# A two-helix minibinder against a TerB family protein

A methionine on a helix near the end of the target chain offered a flexible, nonpolar surface, with an aspartate one turn away and a terminal phenylalanine close by. The target was a TerB family tellurite resistance protein from Bradymonadaceae, possibly a single domain of it, and the binder had 70 residues. All structures here were predicted, and every binding outcome was computed from them rather than measured.

Target sequence: MSIITALSNLFSGRSFSKISAEQEKAMIDALTYAMAVDREIAGDEQKELTSSLRHVKWEEEIPLESYVSESVARAKRISAQPGDAPDYLHQISERLGEDWLREETYYLAARIAASDRDIVSAEQLLLSNMVQAFELDNDTQARIADQLMRETDF

Starting binder: QEERLRFAFRRRRYERKRRKLEEELQRADAEDGGGGDERRERRKRRIRLLLFIYNRLLASAEREERAARQ

Predicted complex (target, then binder):
């Protein structure tokens, strides 16, 4: 039951040449936060996230692995201060910029939440904050929920 | 008026989805332990996440339906 499989399927079927470096950073920040909420991020999860992004053109001076590590550190800080989460996710939503990317990011965050052995109030709050920050309407949330309902690998 | 009917249809659709998930969870809880405990727990975890999502959707749909009456 691996988020690695979900990310590989998403990234292998997509042209990431259509998103900017800033959009990629925002997506990384959202996913690392979903991984960090009320649990440890395993080293192999961090490496698999980095590997899933390798076919996207990374034009920044710092290595992608270093950005992911810094993103994990930010995510852990926000997880320890949950009152900061709405603003953090709002900034991520602005940087994602496009509704389709916000929708994909929410879908992946929900899969990450379902991959935990314990569904806790922190994961519920994450998804609630993300819905509001990403401005996802009910029809979009229902479509994503229907997709998650049909999937059996998480 | 037509708007209110559309909101009511949406609400009823979410209610049906929630009911199916509740029934699925009850069936999973009624199963005796044995082989497949991890698979059963993953299934229950998935159902509880989906119930949370549909409960939020129902709360939002009820607010929209109430607003459309005014």
């Amino acid at each position: 039951m691996s988020i690695i499989t979900a990310l590989s399927n998403l990234f292998s079927g997509r042209s990431f040449s259509k998103i900017s470096a800033e959009q990629e950073k925002a997506m990384i920040d959202a996913l690392t936060y979903a991984m960090a909420v009320d649990r440890e991020i395993a080293g192999d999860e961090q490496k698999e996230l980095t590997s899933s992004l390798r076919h996207v053109k990374w034009e920044e001076e710092i290595p992608l692995e270093s950005y992911v590590s810094e993103s994990v550190a930010r995510a852990k800080r926000i997880s320890a201060q949950p009152g900061d989460a709405p603003d953090y996710l709002h900034q991520i939503s602005e940087r994602l910029g496009e509704d389709w990317l916000r929708e994909e990011t929410y879908y992946l965050a929900a899969r990450i939440a379902a991959s935990d052995r314990d569904i806790v109030s922190a994961e519920q709050l994450l998804l609630s904050n993300m819905v509001q920050a990403f401005e996802l309407d009910n029809d979009t949330q229902a479509r994503i929920a229907d997709q998650l309902m049909r999937e059996t690998d998480f | 008026q037509e708007e209110r009917l559309r909101f009511a249809f949406r609400r009823r659709r979410y209610e049906r989805k929630r009911r199916k998930l509740e029934e699925e969870l009850q069936r999973a809880d009624a199963e005796d332990g044995g082989g497949g405990d991890e698979r059963r727990e993953r299934r229950k975890r998935r159902i509880r996440l989906l119930l949370f999502i549909y409960n939020r959707l129902l709360a939002s749909a009820e607010r929209e339906e109430r607003a459309a009456r005014q």

The binder's first helix ran past the target's D139, A142, D146 and M149. Its second helix lay between that stretch and the region around the target's A114. Every swap below was made in the binder, and every residue numbered above 100 belongs to the target.

## Along the helix bearing M149

The first design combined L21Y and L57F. On the binder's first helix, L21 had rested against the target's M149, while on the second, L57 had nestled among N138, Q141 and A142. The modelled interaction got much weaker, and the complex could not be placed with confidence. Aromatic rings may have been too bulky where the leucines had fitted, although the loss could not be assigned to either swap.

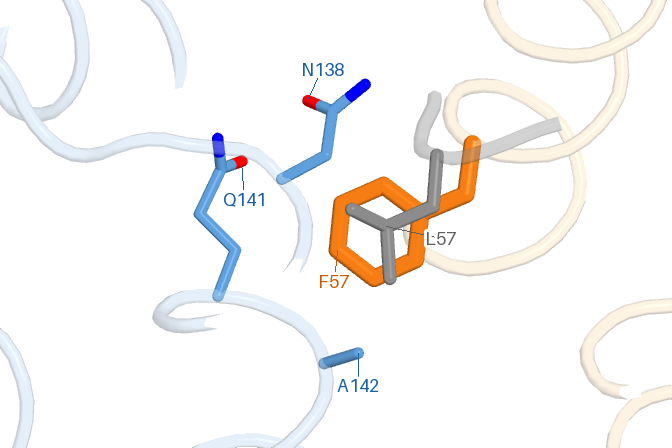
L57F beside N138, Q141 and A142, with the old side chain in gray, the new one in orange and target residues in blue. These views use one predicted model apiece and draw its polar contacts as dashes; the text goes by what most predictions agree on, which may be fewer bonds.

Next, R13Y replaced a first-helix arginine that had only grazed the target's D139. Predicted affinity was essentially unchanged, so the starting sequence remained the best design so far. The tyrosine hydrogen-bonded to D146, but the binder's K17 lost its salt bridge to that same aspartate. One polar contact may simply have displaced another.

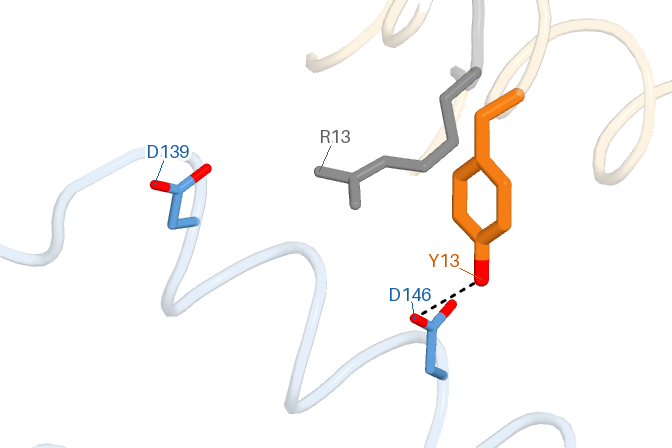
R13Y with the target's D139 and D146.

K17N and L50N were then made together. K17 had paired with the target's D146 and lain against M149, and L50, on the second helix, had covered A145 and M149. This design was expected to reduce affinity. N17 hardly reached D146, while N50 kept the leucine's neighbours and added a hydrogen bond to the backbone of A145. The binder's Y14 also gained hydrogen bonds to D139. These additions apparently did not repay a lost salt bridge and a polar amide on a nonpolar patch, though the two costs could not be separated.

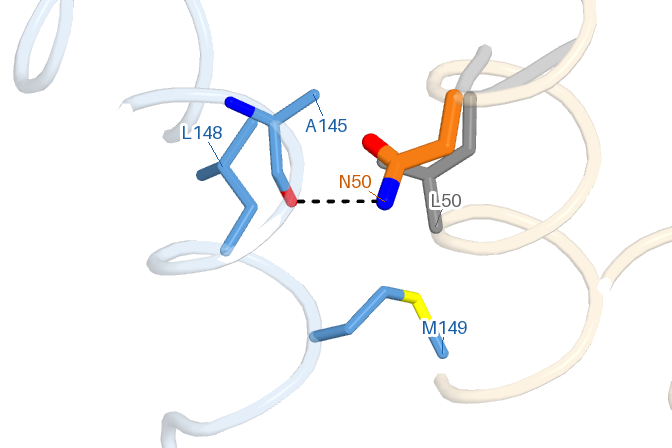
L50N among the target's A145, L148 and M149.

Another pair, R10K and R56M, altered both helices. R10 had formed a salt bridge with the target's D139, and R56 had lain against S128 and hydrogen-bonded to it. The modelled interaction held about level, and the pair was not kept. K10 preserved the salt bridge, whereas M56 lost the hydrogen bond and only brushed S128 and Q141. Either both swaps mattered little or their effects cancelled.

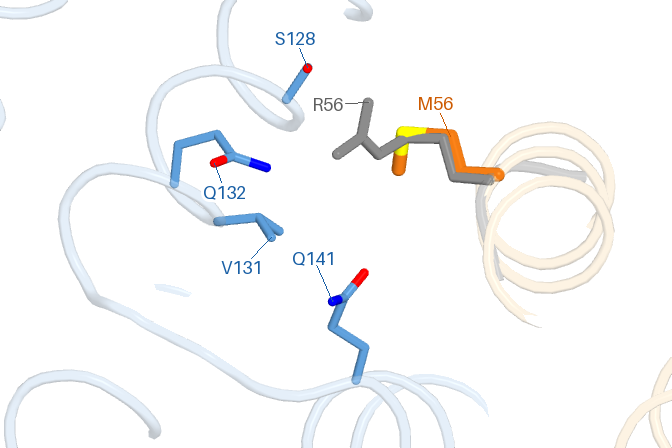
R56M near the target's S128, V131, Q132 and Q141.

K17Y revisited the lysine that had touched both D146 and M149 of the target, this time as a single swap. The modelled interaction weakened. The tyrosine still lay on M149 but offered no charge to D146. Lysine probably suited this position because its hydrocarbon stem could cover the methionine while its amino group reached the aspartate, a combination that neither tyrosine nor asparagine supplied.

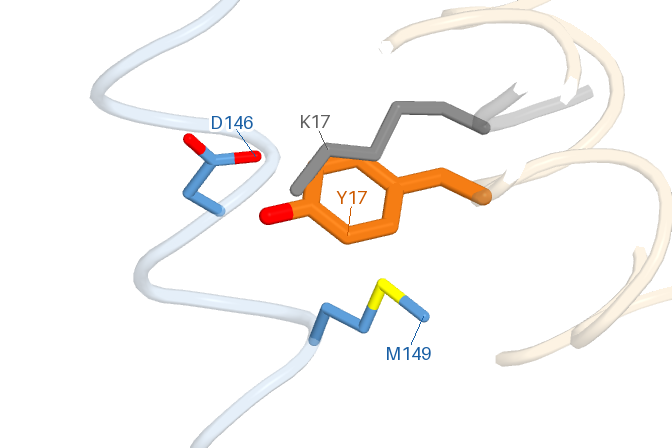
K17Y next to the target's D146 and M149.

R10K was then tried alone, again replacing the arginine paired with the target's D139. The swap was expected to enhance affinity, and this became the best design so far. Lysine retained the salt bridge, and farther away the binder's R46 shifted from F154 to T152. The contacts did not clearly explain the gain. The result did suggest that R56M had offset a benefit from K10 in the earlier pair.

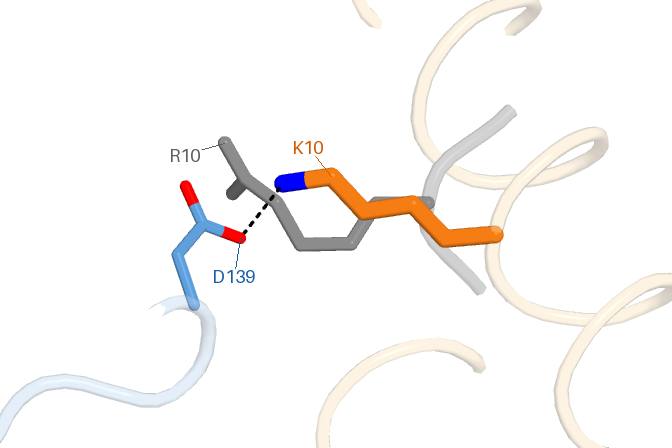
R10K with the target's D139.

## The second helix and its flanks

With K10 in place, L50R exchanged a leucine that sat against the target's A145, L148 and M149. Predicted affinity fell sharply. The arginine kept those neighbours, hydrogen-bonded to the backbone of A145 and formed a salt bridge with D146. On the first helix, however, Y14 lost contact with A142, and K17 and K20 came away from M149. A long, charged side chain in this nonpolar patch seemed to disturb the packing around it. As with asparagine, new polar bonds at position 50 came in a design predicted to bind less well.

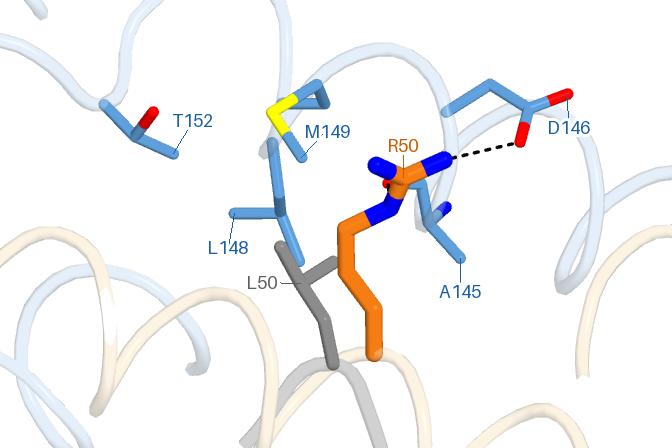
L50R amid the target's A145, D146, L148, M149 and T152.

Farther along the second helix, S60F replaced a serine that had hydrogen-bonded to the target's N138. The modelled interaction was neither appreciably stronger nor weaker, and serine was retained. The phenylalanine leaned on N138 instead. This position near the end of the interface apparently had room for a ring, whose packing may have made up for the hydrogen bond.

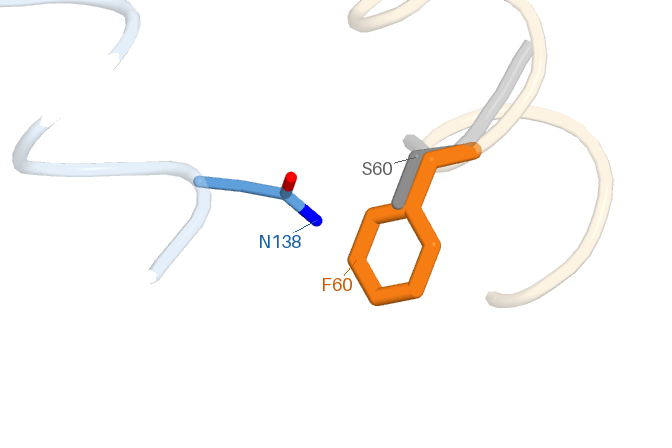
S60F against the target's N138.

R48W changed a second-helix arginine that, in the best design so far, formed a salt bridge with D118 in a target loop. A reduction in affinity was predicted. The tryptophan made only glancing contact with Q124, and the binder's R45 lost its contact with D116. The acidic loop probably preferred a flexible, positive partner to a large neutral ring.

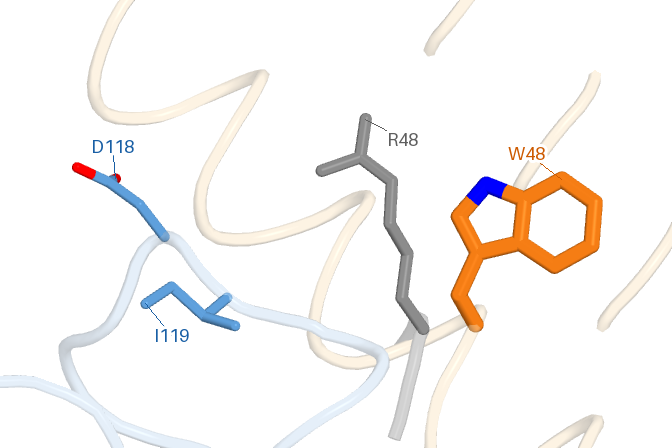
R48W near the target's D118 and I119.

L57R returned to the leucine lodged among the target's N138, Q141 and A142. The modelled interaction became far weaker, and no reliable arrangement of the two chains emerged. Although two of those neighbours were polar, the spot seemed to need a compact nonpolar side chain. That reading also fitted the earlier design containing F57, although a second swap had clouded that comparison.

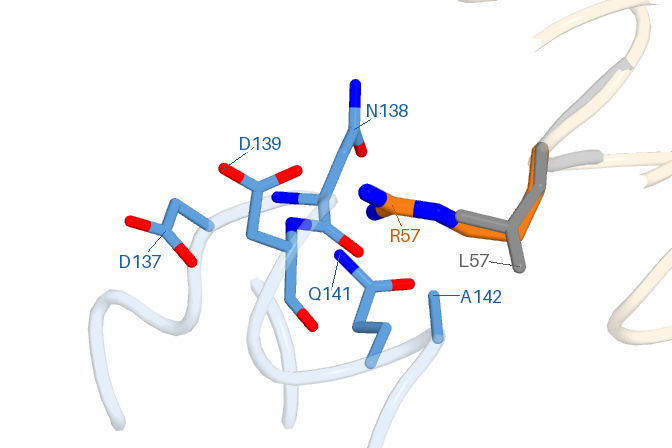
L57R, laid onto the earlier design's pose, with the target's D137, N138, D139, Q141 and A142.

## The alanine patch beside the acidic loop

L49V shortened a second-helix leucine that had touched the target's A110, A114 and L127. The modelled interaction got stronger, making this the best design so far, with K10 and V49 both carried forward. Valine settled against A113, A114 and I119. The binder's R45 gained a hydrogen bond to the backbone of A114, and R48 packed against D118. The smaller side chain plausibly let the helix sit closer to the alanines and the adjoining loop.

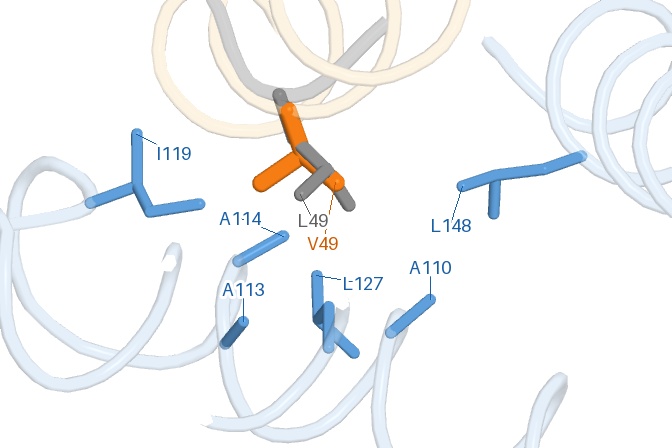
L49V among the target's A110, A113, A114, I119 and L127.

V49I then added a single carbon to the valine resting on the target's A113, A114 and I119. This swap was expected to reduce affinity greatly, and valine stayed. Isoleucine still touched both alanines but no longer met I119. The binder's R45 lost its backbone hydrogen bond to A114, and R48 lost both its packing and its salt bridge with D118. Since valine outperformed both leucine and isoleucine, size was the likeliest explanation: a slightly larger group could hold neighbouring residues away from their partners.

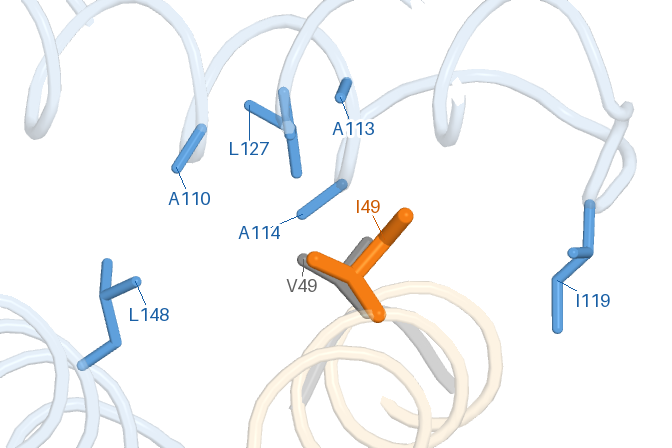
V49I with the target's A110, A113, A114, I119 and L127.

## Around the target's tail

The next design paired E24Y with R43H. E24, on the first helix, had touched the target's terminal F154, and R43, on the second, had lain against D153 and F154. Together the swaps weakened the modelled interaction. Y24 stayed on F154, while H43 contacted T152, D153 and F154 and hydrogen-bonded to the backbone of D153. Removing a positive charge near the acidic tail may have hurt, but the contacts gave no clear cause and neither swap was tested alone.

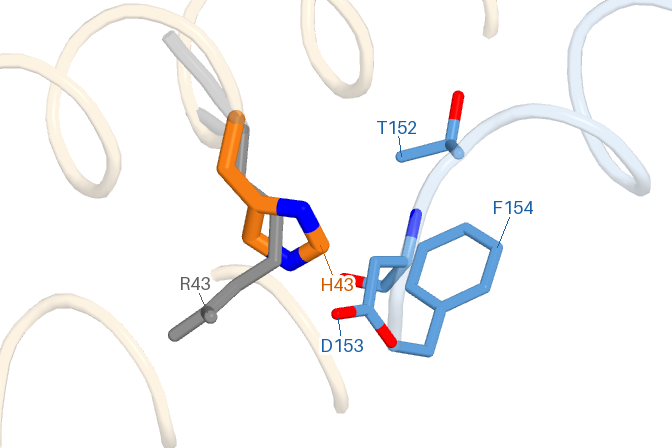
R43H beside the target's T152, D153 and F154.

R46M and R48K came together on the second helix. R46 had touched the target's A114 and T152 while lying close to the like-charged R111, and R48 had packed against D118 and formed a salt bridge with it. Predicted affinity rose, and both swaps joined the best design so far. M46 packed against R111, A114, L148 and T152, and K48 preserved the contacts with D118. Methionine plausibly removed a repulsion while fitting a largely nonpolar recess, although its contribution was not isolated from that of the lysine.

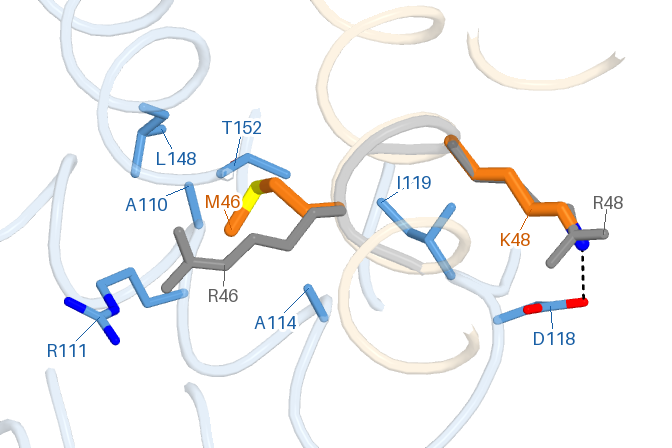
R46M and R48K with the target's R111, A114, D118, L148 and T152.

On the first helix, K20Q replaced a lysine that had rested on the target's M149. The modelled interaction scarcely changed, and the swap was not carried forward. Glutamine made the same contact, which suggested that this position contributed through its hydrocarbon stem and had little need of a charge.

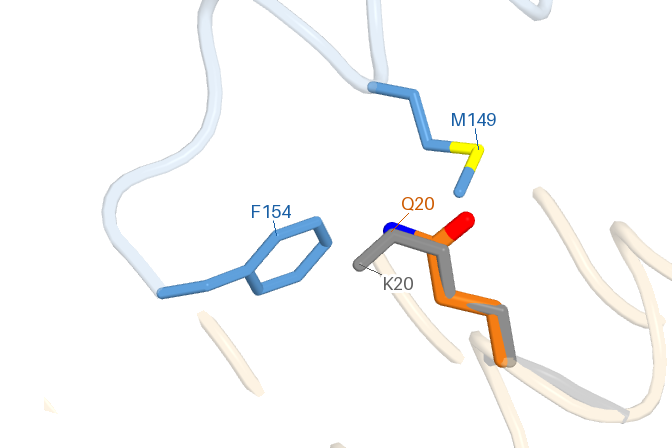
K20Q near the target's M149 and F154.

R43K exchanged the second-helix arginine that now lay against the target's T152 and F154. Expected affinity stayed about the same, so arginine remained. Lysine touched the same residues, and either long, positive side chain appeared adequate beside the tail.

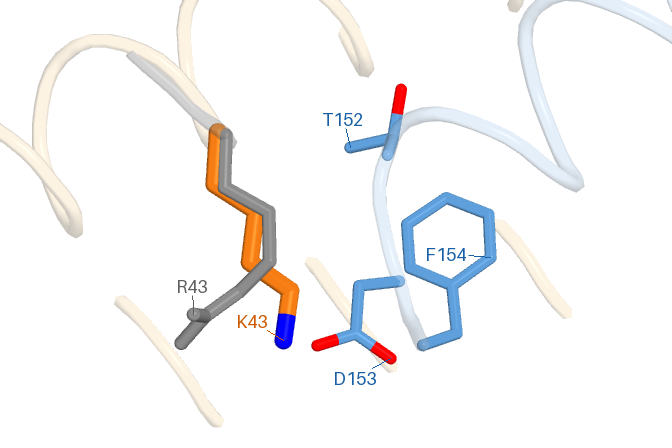
R43K with the target's T152, D153 and F154.

## The interface as a whole

The best design overall carried R10K, R46M, R48K and L49V. Its interface was predicted with confidence, and its modelled interaction was far stronger than that of the starting binder.

Final binder: QEERLRFAFKRRRYERKRRKLEEELQRADAEDGGGGDERRERRKRMIKVLLFIYNRLLASAEREERAARQ

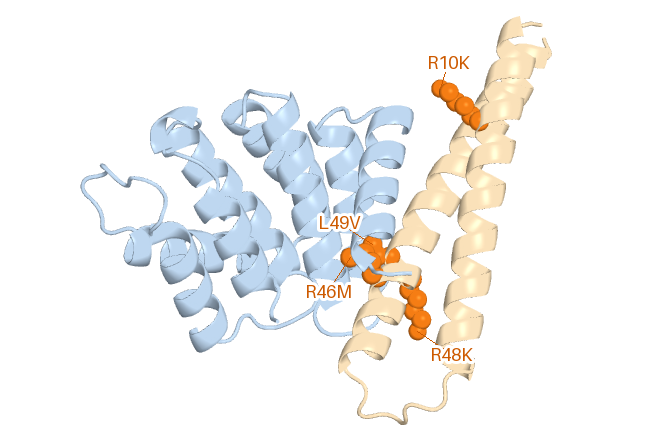
The final complex, with the target in pale blue, the binder in pale orange and the side chains that differ from the start as orange spheres.

The predictions favored a closely fitted nonpolar centre on the binder's second helix. That meant valine at position 49 against the target's A113, A114 and I119, leucine at 50 against A145, L148 and M149, and leucine at 57 beside A142. Methionine at 46, tested only alongside K48, placed a neutral side chain next to the target's R111.

Around that centre, the models favored positive side chains facing the target's aspartates: lysine at 10 for D139, lysine at 17 for D146, and lysine or arginine at 48 for D118. Binder positions 13, 20 and 60 tolerated the swaps tried, and 43 accepted lysine for arginine. The changes to avoid, by these predictions, were a larger side chain at 49, a charged one at 50 or 57, and an aromatic ring in place of the charge at 17 or 48. Extra hydrogen bonds or salt bridges brought no predicted gain when they came at the expense of the packing around them.